# Changing a minibinder against TylF, residue by residue

The target was the macrocin-O-methyltransferase TylF from Stella humosa. Its binding site was a surface of helices and neighboring loops, mixing hydrophobic, polar and charged residues.

Target sequence: MHSLESLRWTENLLVHHAFEISQLDGDYLEFGVFRGSSFIQAYFSAMQIVAGFLGGRWDAAGGKDDPTDMSKVWARQQWEQMRFIAFDSFSGVPKPGKIDSILPIFREGAYAAPRDEFLKELRKVGVDLDKVRIVEGFYEQSLTPEAAARLELKRIAVVHIDSDLYESAKQALAFCTPYFRDGTIVIFDDWFQFRGNPQLGEQRAFNEWRAAHPEWLVQDYLTEGSFRKAFILSQPV

The starting design was a 72-residue minibinder that met this site with two helices.

Starting sequence: KMTKDEAFDEFARIFGEQARKFDEKLEKILEKEKKGGDKDTEEEIEELYDEYQKDNIELNKEFNKEYKKASQ

In silico complex, binder last:
């Protein structure tokens, strides 16, 4: 049953729509992959969008070379370049800081899943591992400019932050900032954690980021389920 | 021997057929439920999703093989 949930990518509309808005232009980054459910859903959502462009599904208006729509050549090129990058300690959450320790559920080591289990799930469903990159470790140590250089990271289509804790979300945002592009979608899996308190968790991290980066136009995009929220990042014209 | 374009086109064709068949079967199950037919539709829906996802996995694996061959 749980592996079926990891394969219900048609039911995860937020990530699917994020790839549509970003036009598959860049890498997919996920911070906090656990056993790989949402990571797998993102992979198959991107595949389905590529298939749709190639099969002419975006051609509903008799579309030709509409510069606002993806072309067959563009979709193929984006798939060839696109990587799916997983960031996880595979050792559970780090020791919480003062803000995060308000809730006792966030104990050190919670939510651990082995790297080999993650990879096994990907192989089980046929994810092309040549397109997958893994950055293992706690974010204080793993999210470095050297890591980004080794990845040859250039632009982000979609970043999915699934790391409950304020400190983890803050670190992920800082790491990604140089690679945000016009149209990048940022998804927070736990936006409404802490009973929706905006001074905690992912909301606090992003509100601080917004205050520090007024050069970005930030648009609320979509809420999905109880906790997930997405934003569109735009550059001024 | 397939080109990259031909591999993508074949993938898109088969995927579209799988999605259409899934939609047709789901519509029939939901119409039966609405008309007061067999009440065990939750299991039918779960089985339909399982079949669809299994078909998608097999298609993706075949596409990956053909696409990599075309890239050589």
């Amino acid at each position: 049953m749980h592996s079926l949930e990891s394969l219900r990518w048609t039911e995860n509309l937020l990530v699917h729509h994020a790839f549509e808005i970003s036009q598959l232009d860049g890498d997919y980054l996920e911070f906090g992959v656990f056993r790989g459910s949402s990571f797998i859903q993102a992979y198959f959502s991107a595949m389905q969008i590529v298939a749709g462009f190639l099969g002419g599904r975006w051609d509903a208006a008799g579309g030709k070379d509409d510069p606002t729509d993806m072309s067959k050549v563009w979709a193929r090129q984006q798939w060839e370049q696109m990587r799916f990058i997983a960031f996880d300690s595979f050792s559970g959450v780090p020791k919480p800081g003062k803000i995060d320790s308000i809730l006792p559920i966030f104990r050190e080591g919670a939510y651990a899943a082995p790297r080999d289990e993650f990879l096994k799930e990907l192989r089980k469903v046929g994810v092309d591992l040549d397109k997958v990159r893994i950055v293992e470790g706690f974010y204080e140590q793993s999210l470095t400019p050297e890591a980004a250089a080794r990845l040859e990271l250039k632009r982000i289509a979609v970043v999915h932050i699934d790391s409950d804790l304020y400190e983890s979300a803050k670190q992920a945002l800082a790491f990604c900032t140089p690679y945000f592009r016009d149209g990048t979608i940022v998804i927070f899996d736990d936006w409404f954690q802490f009973r929706g308190n905006p001074q905690l968790g992912e909301q606090r991290a992003f509100n601080e980021w917004r205050a520090a980066h007024p050069e970005w136009l930030v648009q609320d995009y979509l809420t999905e389920g109880s906790f997930r929220k997405a934003f569109i990042l735009s550059q001024p014209v | 021997k397939m080109t990259k374009d031909e591999a993508f086109d074949e993938f898109a064709r088969i995927f579209g057929e799988q999605a259409r068949k899934f939609d047709e079967k789901l519509e029939k199950i939901l119409e039966k439920e609405k008309k007061g037919g067999d009440k065990d539709t939750e299991e039918e829906i779960e089985e339909l999703y399982d079949e669809y996802q299994k078909d998608n996995i097999e298609l993706n694996k075949e596409f990956n093989k053909e696409y990599k061959k075309a890239s050589q």

Each variant made one change to the parent, meaning the best design so far. All structures and binding effects came from computation, not experiment.

## I57K

Binder I57, in helix 2, rested against target L7 and V125. When lysine was introduced there, predicted binding declined sharply. No reliable binding arrangement emerged, probably because a charged group suited those hydrophobic neighbors poorly. The parent kept isoleucine.

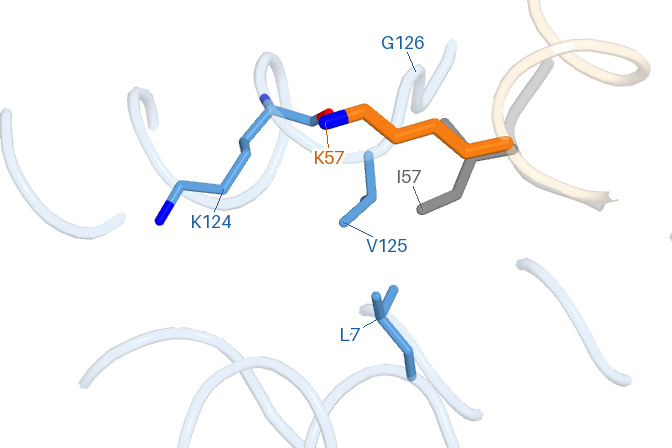
I57K laid onto the parent's pose, with the old side chain gray, the new one orange, and target L7, K124, V125 and G126 blue. Throughout, dashed lines are the polar contacts of just the one model drawn; the text counts only contacts that most of the models share.

## F63W

Binder F63, in helix 2, touched target M47. The computed verdict on tryptophan was strongly detrimental, and the change was dropped. The binder could not be placed with confidence, suggesting that the larger ring did not fit.

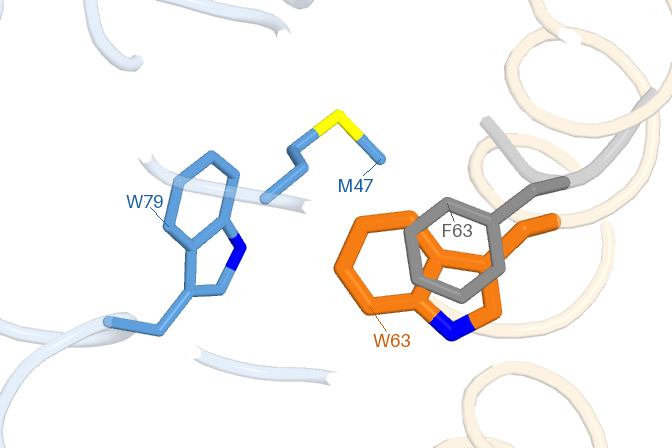
F63W beside target M47 and W79.

## D50W

Binder D50, in helix 2, had no consistent contact with the target. In the D50W variant, the predicted hold was essentially unchanged. Tryptophan found no lasting partner either, which likely explains why it mattered so little. Aspartate stayed.

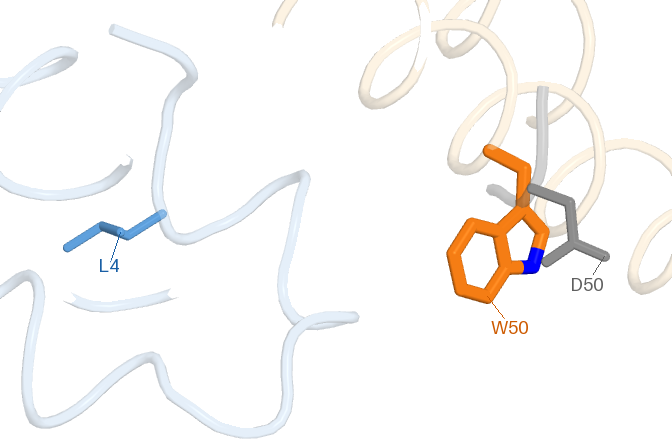
D50W with target L4.

## Q53I

Binder Q53, in helix 2, lay against target L7 and R8 and hydrogen-bonded to the L7 backbone. With isoleucine introduced, modelled binding held steady. Isoleucine only grazed target L4 and R8, but binder Y49 now met target R8 and binder N60 met target M47, perhaps compensating. The change was not kept.

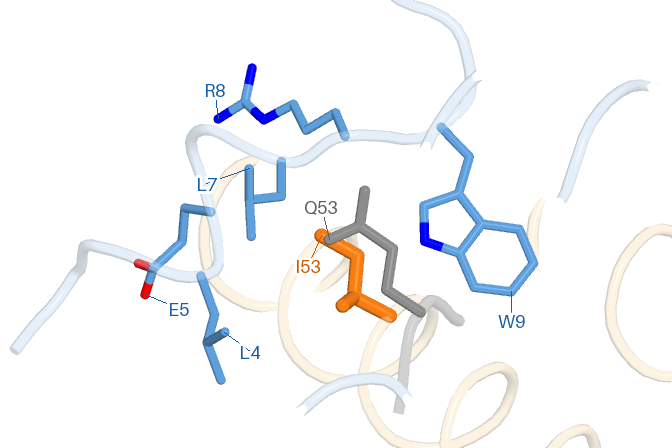
Q53I with target L4, L7, R8 and W9.

## D5E

Binder D5, in helix 1, sat against target R76 in a salt bridge. Lengthening it to glutamate was predicted to be inconsequential. The binder shifted, and E5 still touched target R76, but that bridge disappeared, as did the one from binder K4 to target E80. Neither seemed essential, and the parent stood.

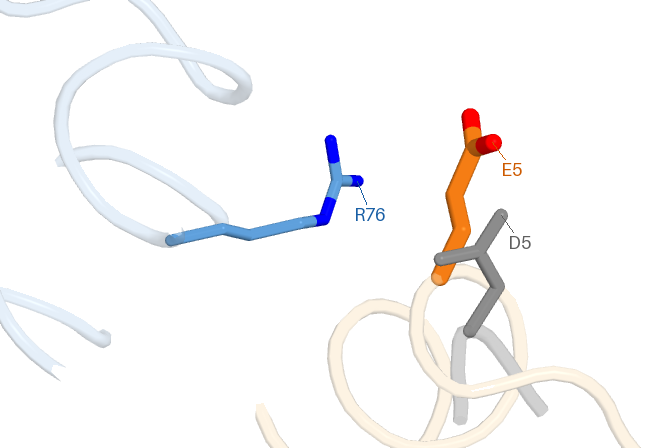
D5E beside target R76.

## K4Y

Binder K4, in helix 1, formed a salt bridge with target E80. In the tyrosine variant, the predicted hold was far weaker. No dependable complex emerged to show why, though the rigid, uncharged ring may have been hard to accommodate. Lysine stayed.

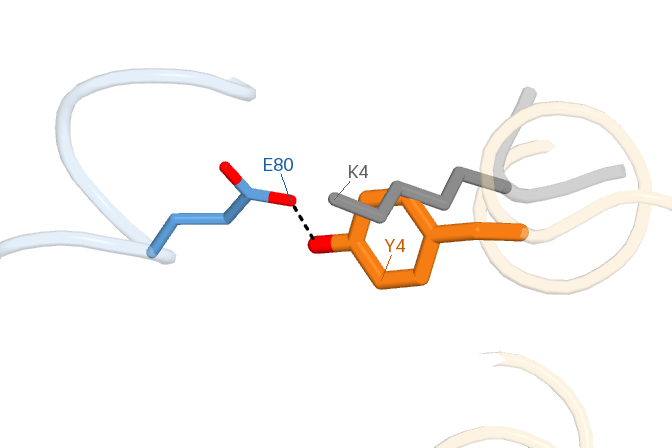
K4Y beside target E80.

## K68Y

Binder K68, in helix 2, formed salt bridges with target D128 and D130. When tyrosine replaced it, predicted binding declined. The binder's placement became uncertain, plausibly because this acidic loop had lost its positive partner. The change was discarded.

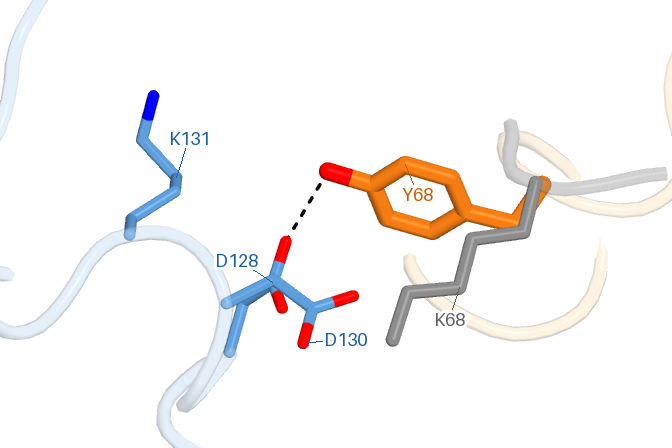
K68Y with target D128, D130 and K131.

## F8S

Binder F8, in helix 1, nestled among target V50, L54, R76 and W79. Serine was computed to be severely detrimental and was not kept. The complex had no well-defined arrangement. Lost hydrophobic contact was a possible contributor, but this variant alone could not show that a ring was required.

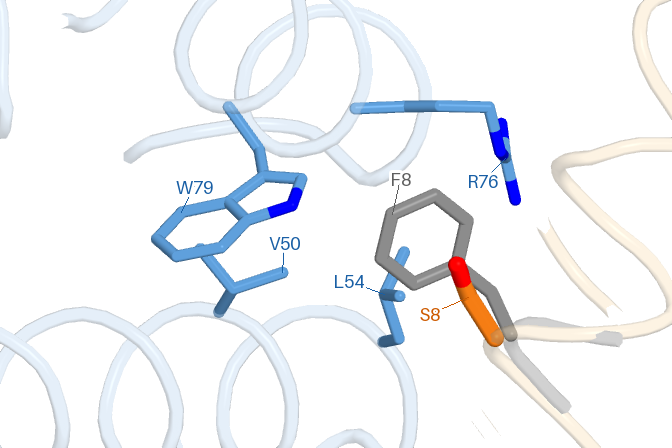
F8S laid onto the parent's pose, with target V50, L54, R76 and W79.

## K61D

Binder K61, in helix 2, leaned on target G126. In the aspartate variant, the modelled hold was much weaker, so lysine stayed. No trustworthy placement was found. Reversing the charge near the loop carrying target D128 and D130 may have caused repulsion.

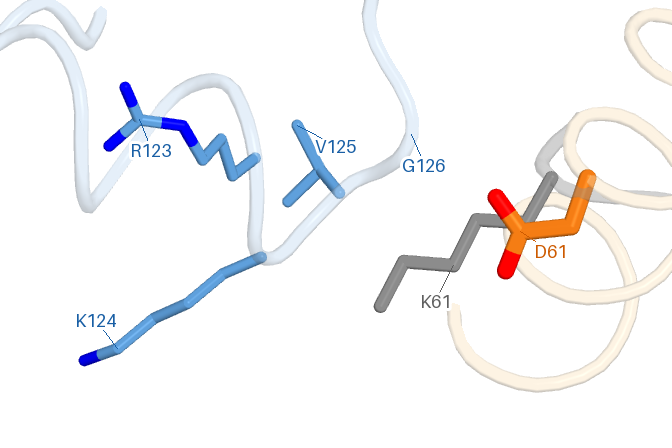
K61D with target R123, K124, V125 and G126.

## F8D

Aspartate next replaced binder F8, the ring contacting target V50, L54, R76 and W79. Predicted binding held about steady, and the parent was retained.

The new acid lay near the like-charged target E80, and the binder shifted. Binder F11 traded target A51 for L54 and W79, binder F15 reached target M47, and binder D5 lost target R76. Neighboring rings may thus have covered for the missing one, although the contacts did not explain why serine allowed no such rescue.

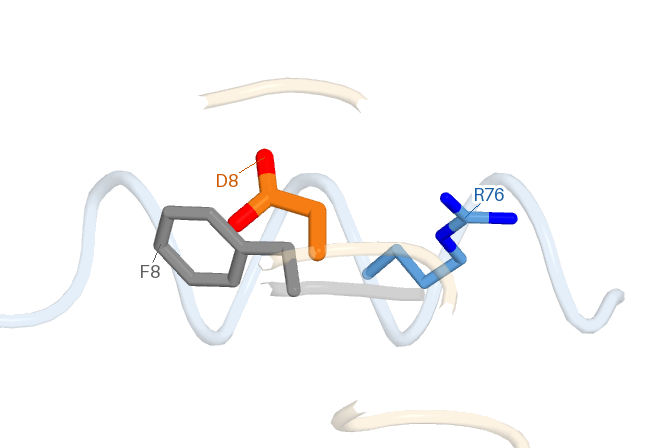
F8D with target R76, the parent laid onto the variant's pose.

## I57M

Methionine replaced binder I57, the neighbor of target L7 and V125. The computed verdict was strongly detrimental, and isoleucine stayed. The binder again lacked a reliable placement. Since both lysine and hydrophobic methionine fared badly, the position probably depended on isoleucine's compact, branched shape.

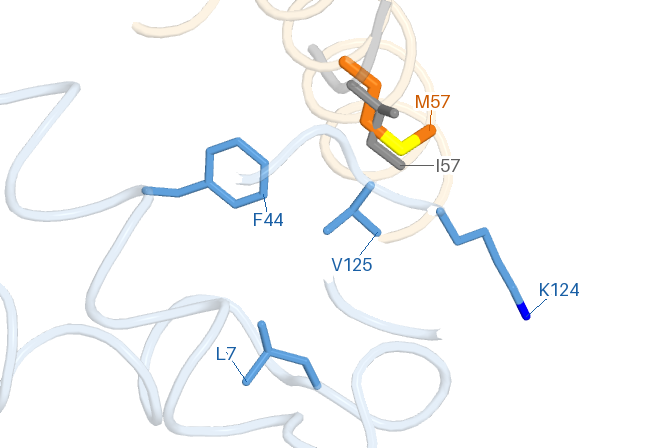
I57M with target L7, F44, K124 and V125.

## Y67F

Binder Y67, in helix 2, touched target E80 and hydrogen-bonded to it. In the phenylalanine variant, the predicted hold was about the same. The ring kept its contact without the hydrogen bond, and binder Y49 gained target R8. The hydroxyl appeared dispensable, but the change was not adopted.

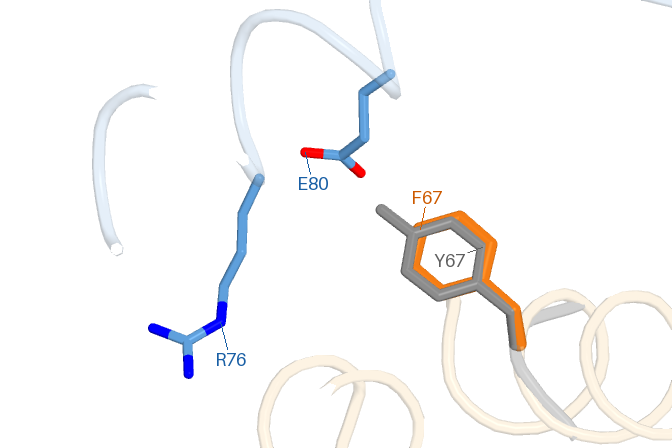
Y67F with target R76 and E80.

## K4R

Arginine replaced binder K4, the salt-bridge partner of target E80. Modelled binding held steady, and the parent stood. The binder shifted, leaving R4 without a consistent contact, while binder N60 met target M47. Losing the bridge was therefore unlikely to explain the tyrosine result alone; charge or flexibility may have mattered.

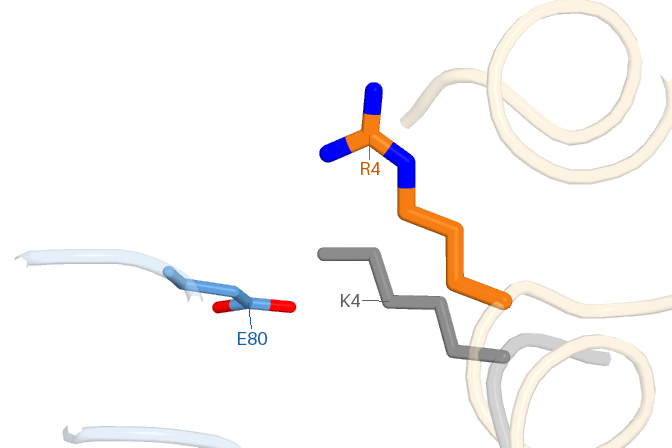
K4R with target E80.

## N64F

Binder N64, in helix 2, hydrogen-bonded to the backbone of target G126. Phenylalanine was predicted to be detrimental and was dropped. The bound arrangement became uncertain, perhaps because a bulky ring could neither make that bond nor sit so close to the loop.

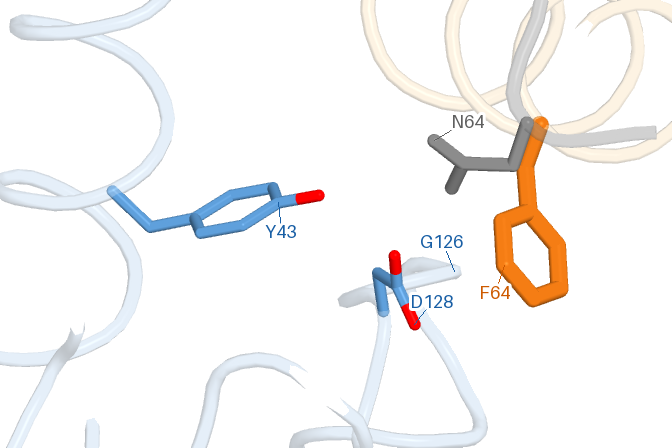
N64F with target Y43, G126 and D128.

## F15P

Binder F15, in helix 1, lay against target Q48. In the proline variant, the predicted hold was far weaker, and no convincing complex formed. Proline lacks the backbone hydrogen used in helical bonding, so it probably distorted the helix as well as removing the aromatic contact. It was discarded.

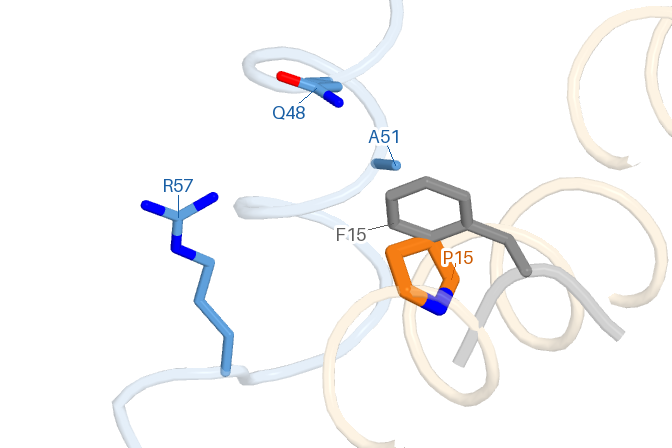
F15P with target Q48, A51 and R57.

## F15Y

Tyrosine added a hydroxyl to binder F15, the ring touching target Q48. With this change, predicted binding improved, and the variant became the parent.

In a shifted pose, Y15 contacted both target Q48 and A51, binder Y49 met target R8, and binder N56 met target F44. Tyrosine kept the aromatic surface while adding a polar tip, which may have suited this partly polar patch. The benefit could also have come from the wider repositioning.

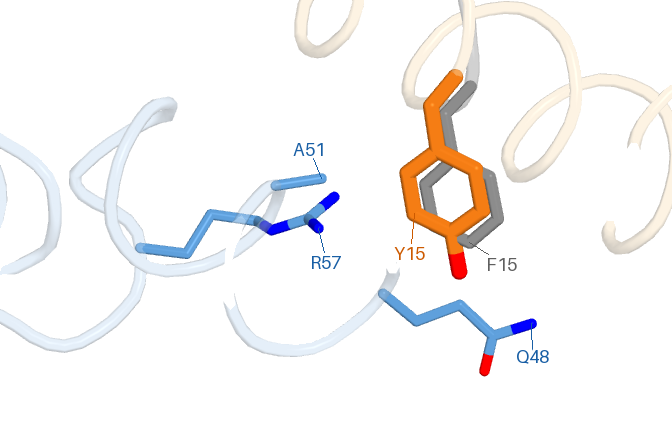
F15Y with target Q48, A51 and R57.

## N56L

In the new parent, binder N56 in helix 2 touched target F44 and hydrogen-bonded to target Q48. The computed verdict on leucine was strongly beneficial, and it was carried forward alongside F15Y.

L56 fitted against target F44 and Q48 without the hydrogen bond. Leucine is close to asparagine in size but nonpolar, so it likely made a better neighbor for the aromatic ring. Elsewhere, binder F8, F11 and Y49 gained target E80, L54 and E11, respectively. Binder A12 lost target A51, binder Y49 lost target W9, and binder K4 lost its salt bridge.

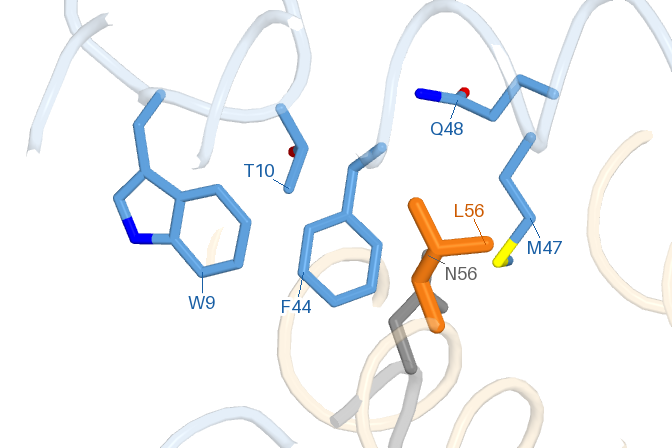
N56L with target W9, T10, F44, M47 and Q48.

## F8Y

Binder F8 now rested against target L54, R76, W79 and E80. In the tyrosine variant, the predicted hold was roughly unchanged, so phenylalanine stayed.

Y8 hydrogen-bonded to target E80 but no longer touched W79. Binder Y15 gained target G52, and binder Q53 regained target L7 and its backbone hydrogen bond. Binder D5, Y49 and F63 lost packing against target R76, E11 and W79, respectively. The gains and losses apparently balanced.

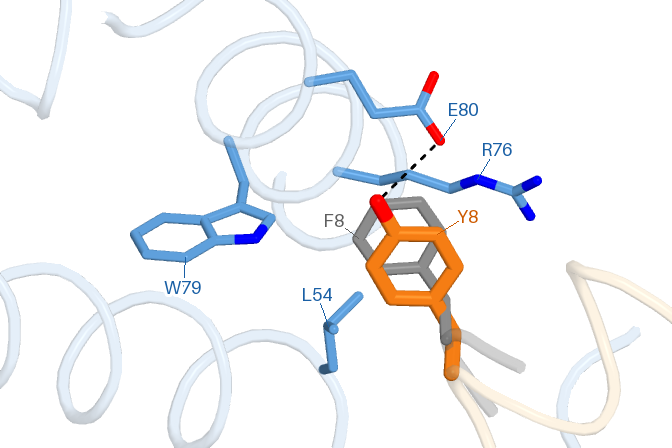
F8Y with target L54, R76, W79 and E80.

## The final design

The best design combined F15Y and N56L. It was predicted to bind far better than the start, with a confidently modelled interface.

Final sequence: KMTKDEAFDEFARIYGEQARKFDEKLEKILEKEKKGGDKDTEEEIEELYDEYQKDLIELNKEFNKEYKKASQ

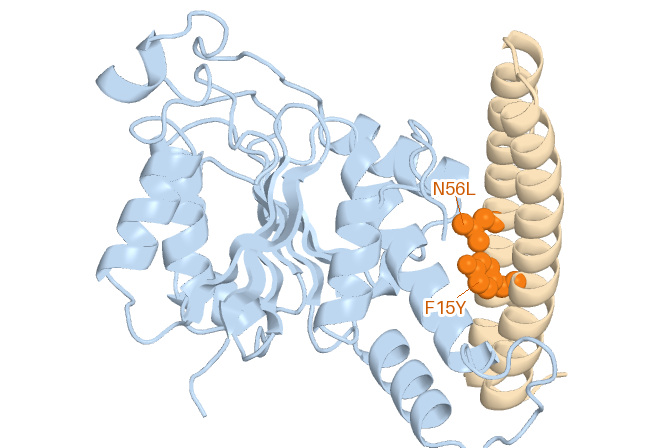
The final complex, with the target pale blue, the binder pale orange, and the side chains changed by F15Y and N56L as orange spheres.

## What this target wants from a binder

The predictions favored a hydrophobic center on binder helix 2, with leucine at 56 against target F44 and Q48, branched isoleucine at 57 against target W9 and V125, and phenylalanine at 63 against target W79. On helix 1, they favored tyrosine at 15 beside target Q48 and A51, while binder F8 and F11 covered the patch around target L54. Position 8 also tolerated tyrosine and, with a shifted pose, aspartate.

Along the target loop from G126 to D130, the predictions favored polar partners: binder N60 and N64 bonded to its backbone, and lysines at 61 and 68 complemented its negative charge. Binder positions 5, 50, 53 and 67 tolerated the changes tried.

The predictions argued against lysine or methionine at binder position 57, tryptophan at 63, aspartate at 61, serine at 8, proline at 15, and the aromatic replacements tried at 4, 64 and 68.